# A minibinder along a strand edge of oxaloacetate tautomerase

The starting design was a 66-residue minibinder that sat on oxaloacetate tautomerase with its second strand and first helix. The effects described here are computed from predicted structures, and real binding may differ.

Target: MRGEEPNLPKQADVGYRAVNALTGQGDPIMVPADATEMLQYQGEVVVVIGKECRNVSEAESLDYVLGYTIGNDVSERTWQRNDRTMWRAKNTDTFKPMGPWIATDLDPDELHVTIQVNERVVGDYDLYTAIFGVREYISKMSHYLTLVPGDILWMGTDGATENMKDGDVCDITVNGIGTLSNPVVWGKA

Starting binder: RPYEVHVDKDGRLVIDLAGLKPSPESFRRLLRAFAEAFAEVEAEGDTDPETKARRFAEKVDEILAR

In silico complex, binder last:
Amino acid sequence: MRGEEPNLPKQADVGYRAVNALTGQGDPIMVPADATEMLQYQGEVVVVIGKECRNVSEAESLDYVLGYTIGNDVSERTWQRNDRTMWRAKNTDTFKPMGPWIATDLDPDELHVTIQVNERVVGDYDLYTAIFGVREYISKMSHYLTLVPGDILWMGTDGATENMKDGDVCDITVNGIGTLSNPVVWGKA
Amino acid sequence: RPYEVHVDKDGRLVIDLAGLKPSPESFRRLLRAFAEAFAEVEAEGDTDPETKARRFAEKVDEILAR
């Protein structure tokens, strides 16, 4: 989970996010005035659970998926480093843009994520290159907690991330889904 | 309605979130309704994507009315 150095886990790991942080296509990412310059995007595929799912195998796991959408796991890295729980680093209102739509019947092994800031490509990756894939996360989580219809699983990002600034527009494109686009608006002190 | 449903060029059902601005309380209810409606339509066994999209929207409305 550290943004500046890959720390490859030996097993899948999960962090929770607050629903208040969700915002939609086109809505501004509203950054508190006391945020540092270390405000970064994380373009991610989001899995929407379609069926109650407990104790399922990896082979069965995709049967429980409604579909896929796009997320931006906006992170303030100074807060992330300094706050043990990462609460405001990850969960400040608007820090979880999601959308623009849920596409059903996709193959997660074929999904490619492209991230642009002001139309400059700043990252891209294939979802299948993730150390832990959609099937593994669903199966692993389902052995400890019941996933219910409408639960959303954010699959994580790959590659280095960069800072965003006031006035930037972040676009995340996934083939088969579309483009999630959100402007950055920095609050005044 | 905070969403629209259509069939894309590849025949897939797409749920356009039209403005993902439901209240925090309604967000979870809406996603659950989508998931339940999709499962019910799939269980009906229809193969026509446009019929499935229409049935999906009907079922979402039914579930949200419960």

The binder's L13, I15 and L17 made backbone hydrogen bonds to the target's T104, I102 and P100, respectively. Alongside them, the helix laid F27, L31, F34 and F38 over a largely nonpolar target surface that included L22, M98, G150, I102 and L66.

## The helix face and the paired strand

Taken as a pair, the binder replacements L31→K/F38→L appeared to strongly disfavor predicted binding. L31 had rested against the target's G150, and F38 against L66 and T104. The mutant could not be placed reliably, so its contacts are unknown. Burying a charge or shrinking the side chain at 38 could each be responsible.

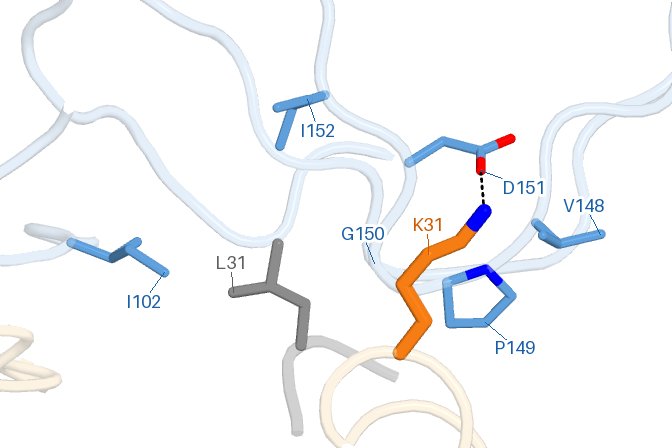
L31→K near the target's I102, G150 and I152, with the old side chain gray, the new one orange and target residues blue. Dashes in these pictures mark polar contacts in a single prediction; the description keeps to bonds found in a majority of the models.

With V14→I/F38→Y in place, the binder was predicted to outbind the starting design. The longer I14 kept the target's W101 and also reached A103, while Y38 held the same partners as phenylalanine. Extra nonpolar coverage may have helped, though neither replacement was tried alone. Both were carried forward.

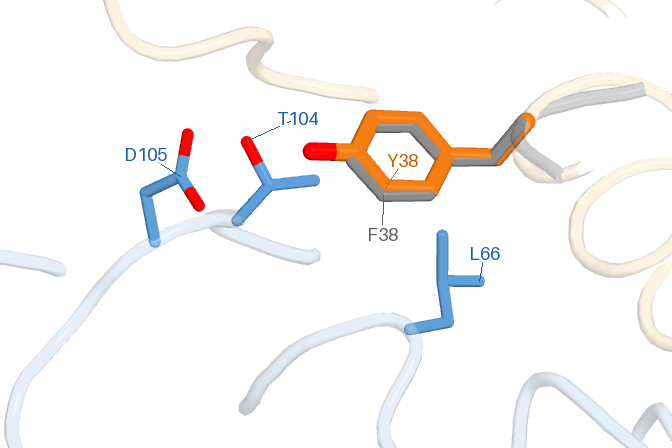
F38→Y beside the target's L66, T104 and D105.

If I had to sum up the prediction for R12→Y/I15→M/D16→W in a word, it would be "worse". Y12 lost arginine's hydrogen bond to the backbone of the target's D105 and its contact with L106. M15 traded side-chain contact with the target's I102 for L66, and W16 added P100 to W101. A backbone bond from the binder's L13 to the target's T104 also went, suggesting that this end of the strand had loosened.

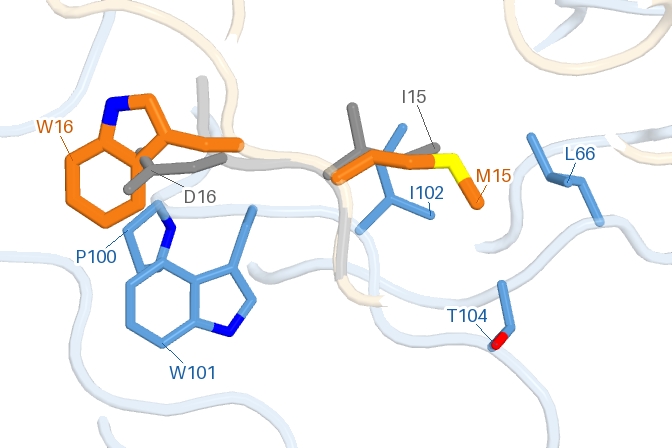
I15→M/D16→W among the target's L66, P100, W101 and I102.

## Around the target's V19 and T104

The verdict on R28→V was that it strongly stabilized the modelled complex, and it was kept. Arginine had no lasting partner, whereas valine settled against the target's V19. Elsewhere, the binder's A18 gained a backbone bond to the target's P100, L31 reached M98, and H6 met W101. A compact nonpolar side chain probably let the helix seat more closely.

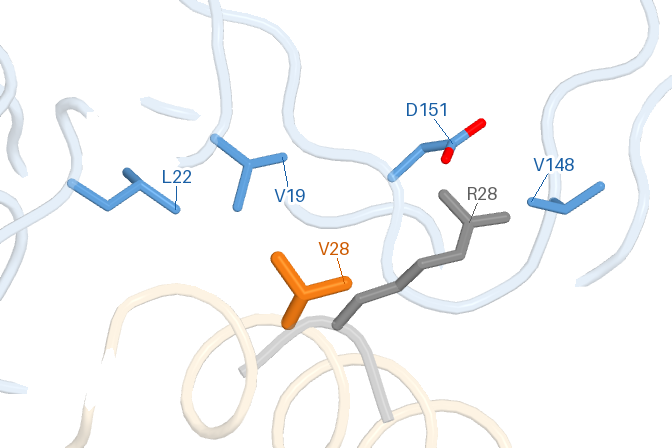
R28→V near the target's V19, L22 and V148.

If tested, L13→I should come out level with the best design so far. Isoleucine gave up side-chain contact with the target's T104 but preserved the hydrogen bonds, which depend on the binder's backbone. Leucine stayed.

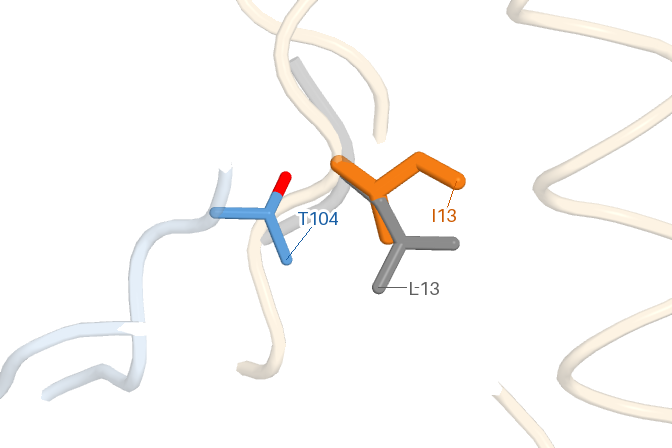
L13→I next to the target's T104.

## The helix between the target's D27 and I102

Taken together, P22→G/F27→R/F34→L appeared to favor predicted binding, and all were retained. The binder's F27 had lain against the target's L22 and M98; arginine instead met T23 and formed a salt bridge with the target's D27. L34 only grazed the target's L66 and I102, where phenylalanine had rested on I102. Binder position 22 had no steady partner either way. The charge pair is a plausible source of the gain, but it was not isolated.

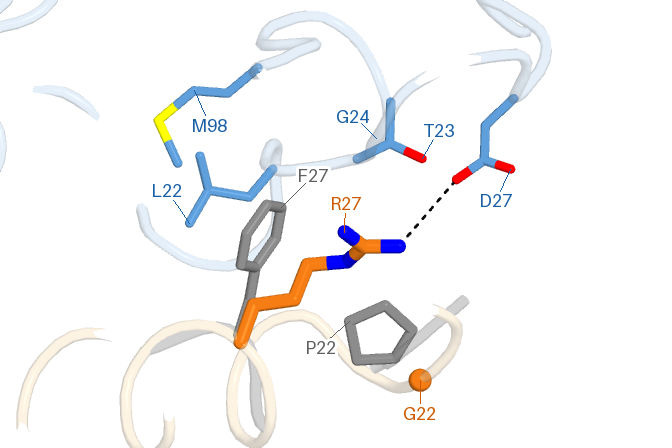
F27→R/P22→G near the target's L22, T23, D27 and M98.

With L34→Q in place, the binder was expected to fall far short of the best design so far. Glutamine brushed the target's L66 and I102 just as leucine had, so its own contacts explain little. Its amide may have been poorly satisfied in these greasy surroundings, or may have disturbed the binder's core.

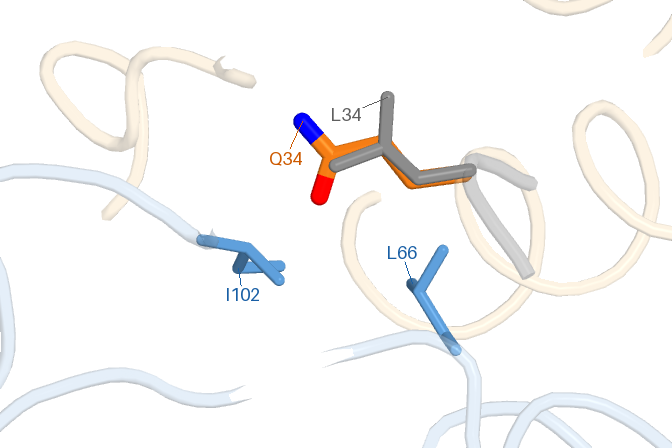
L34→Q facing the target's L66 and I102.

## Where strand and helix meet the target together

My summary of the prediction for I15→Y/Y38→L would be "much worse". Y15 kept its backbone bond to the target's I102, but its side chain left L66 and reached T104. L38 kept L66 and lost T104. These binder positions share a patch, and moving the ring from helix to strand may have spoiled their fit.

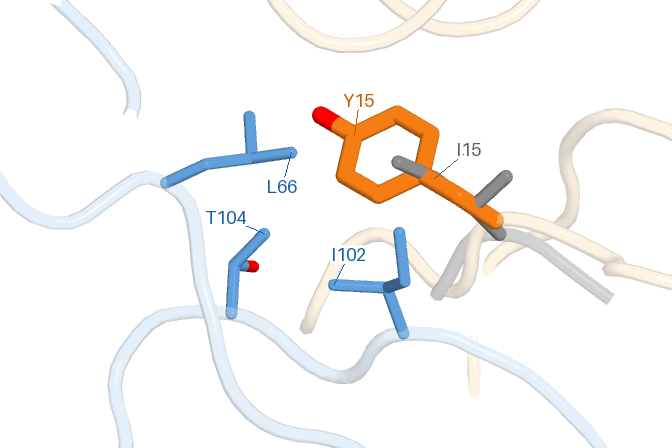
I15→Y beside the target's L66, I102 and T104.

For R27→Y/V28→R, the computed verdict was strongly destabilizing. Y27 touched the target's L22 but gave up T23 and the salt bridge to D27. R28 still reached the target's V19, yet the binder's A18 lost its backbone bond to P100. This fits the earlier preference for valine and suggests that merely touching V19 is not enough.

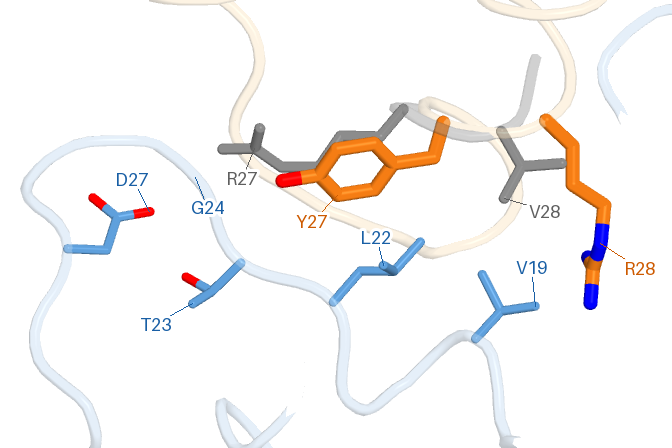
R27→Y/V28→R near the target's V19, L22, T23 and D27.

L31→N/Y38→M was predicted to come out even with the best design so far, and was not adopted. N31 touched the target's G150 where leucine had touched M98, and M38 retained L66 but not T104. A small, uncharged polar residue seemed tolerable at 31, although opposing effects could have cancelled.

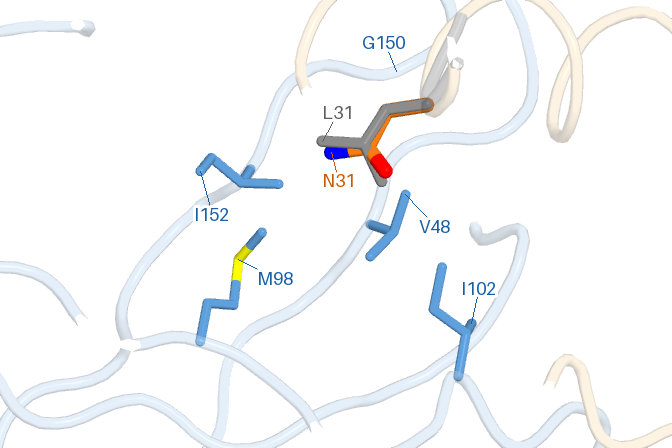
L31→N among the target's M98, I102, G150 and I152.

## The strand and the edges of the interface

As a pair, L13→Y/P24→Y appeared to weaken predicted binding greatly. Y13 preserved leucine's interactions with the target's T104, while Y24 kept V19 but lost proline's contact with N20. The binder's I15 also left the target's L66, and A18 lost Q25 and its bond to P100. Either bulky ring might have shifted the binder.

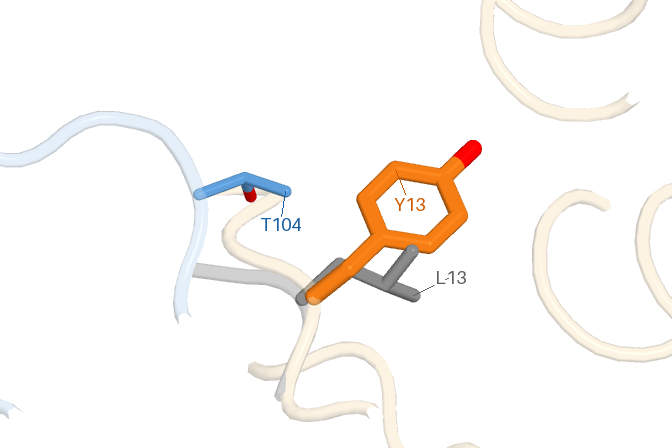
L13→Y next to the target's T104.

With L13→I tried again, the binder appeared to match the best design so far in the prediction. As before, the hydrogen bonds to the target's T104 survived without the side-chain contact.

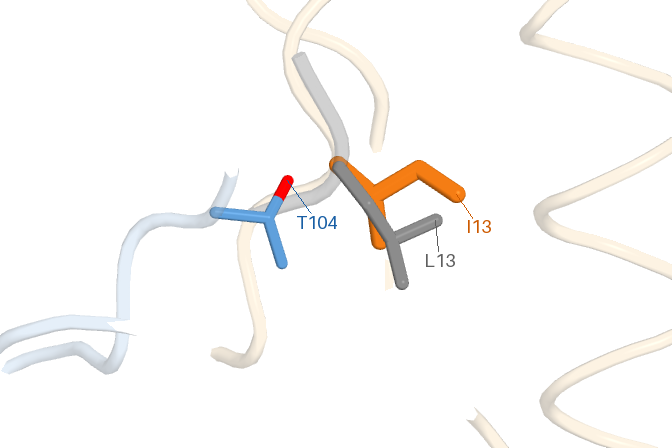
L13→I alongside the target's T104.

In a word, H6→I/D16→S was predicted to be worse. I6 leaned on the target's W101, which histidine had only skimmed, and S16 touched it as aspartate had. However, the binder's L13, I15 and A18 lost contact with the target's T104, L66 and Q25, respectively. Closer contact at the tryptophan may have come at the expense of the strand's overall fit.

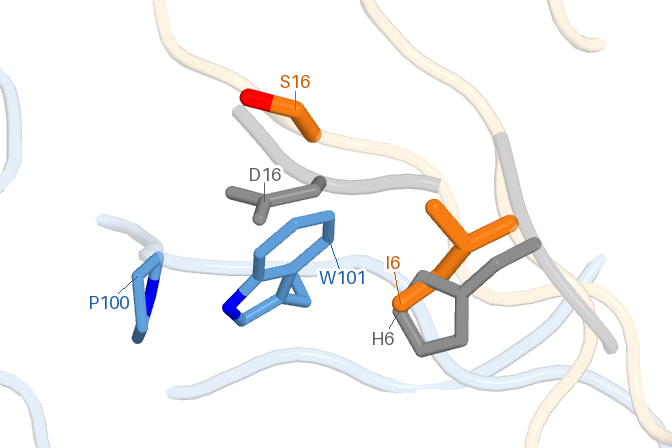
D16→S/H6→I near the target's P100 and W101.

The modelled verdict on A18→T/Y38→M was stabilizing, and both were carried forward. T18 kept the backbone bond to the target's P100 but lost Q25, while M38 kept L66 and lost T104. The contacts do not explain the gain, and neither replacement can be credited alone.

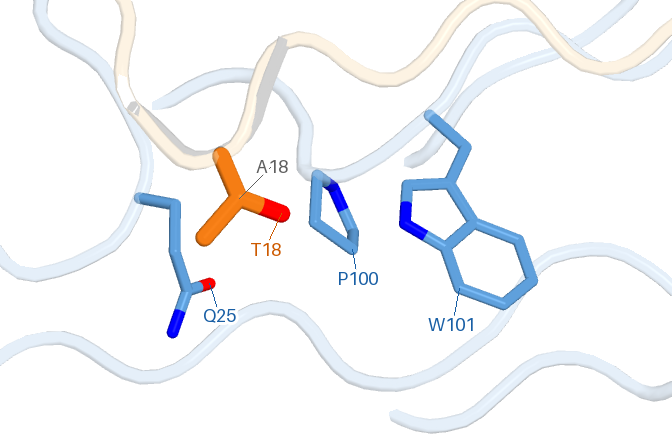
A18→T near the target's Q25, P100 and W101.

On this new background, L13→I was expected to finish level with the best design so far. Leucine's side chain had already left the target's T104, and both residues made the same hydrogen bonds.

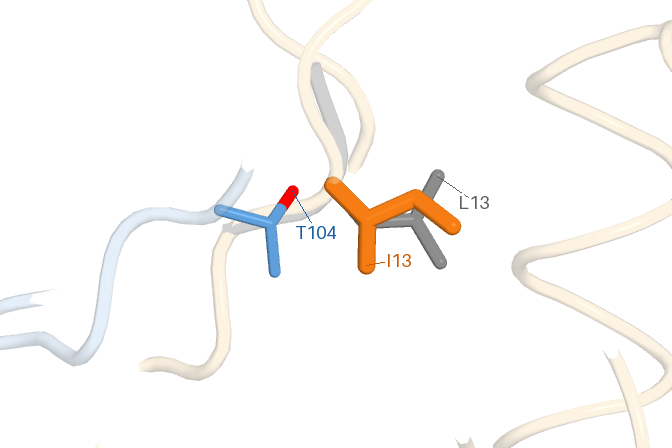
L13→I by the target's T104.

Taken on its own, E40→Q appeared neutral for predicted binding. Neither side chain engaged the target steadily, so removing the charge probably mattered little. Glutamate stayed.

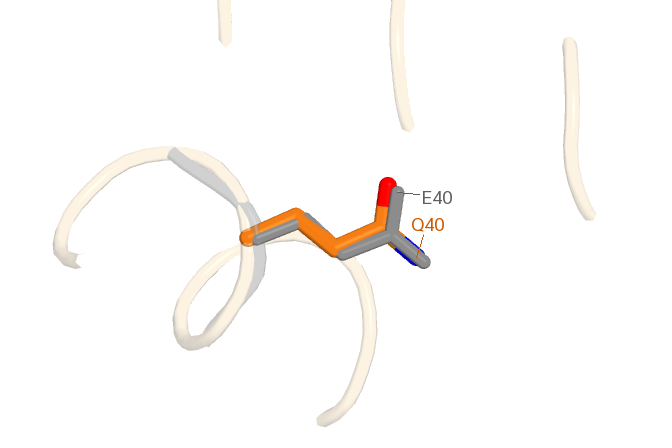
E40→Q, with no target residue close enough to be drawn.

With L13→I/E36→L in place, the binder was predicted to roughly equal the best design so far, and the pair was not kept. I13 maintained the bonds to the target's T104, and L36 touched P149 as glutamate had, while the binder's I15 lost L66. A greasier side chain beside P149 brought no evident benefit.

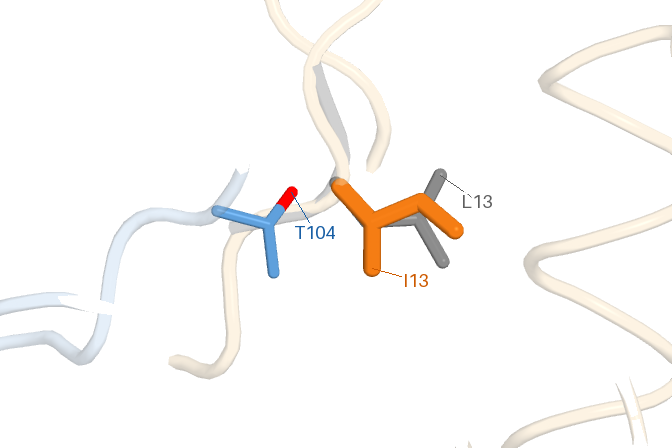
L13→I opposite the target's T104.

## The whole interface

The best design overall was the A18→T/Y38→M mutant, with a confidently modelled interface and far better predicted binding than the start. Relative to the starting design, it carried V14→I/A18→T/P22→G/F27→R/R28→V/F34→L/F38→M.

Final binder: RPYEVHVDKDGRLIIDLTGLKGSPESRVRLLRALAEAMAEVEAEGDTDPETKARRFAEKVDEILAR

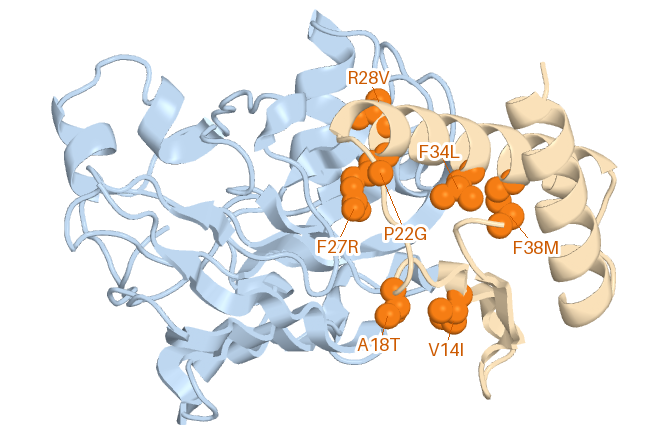
The final complex, with the target pale blue, the binder pale orange and side chains that differ from the start as orange spheres.

The predictions favor a binder strand hydrogen-bonded to the target's P100, I102 and T104. The preferred strand had R12 by the target's D105, I14 over W101 and A103, I15 against L66 and I102, and D16 hydrogen-bonded to W101. Binder position 13 accepted either leucine or isoleucine.

On the helix, the clearest predicted preferences were a compact nonpolar residue at 28, facing the target's V19, and a nonpolar one at 34, near L66 and I102. The favored designs also had P24 by the target's V19 and N20, R27 paired with its D27, L31 by M98 and G150, and methionine or tyrosine at 38 against L66.

The predictions argue against arginine at binder position 28 and glutamine at 34. Lysine at 31, leucine at 38, serine at 16, methionine at 15, and added aromatic rings at 12, 13, 15, 16 or 24 also deserve caution, as do isoleucine at 6 and tyrosine at 27, though each was seen only alongside other replacements.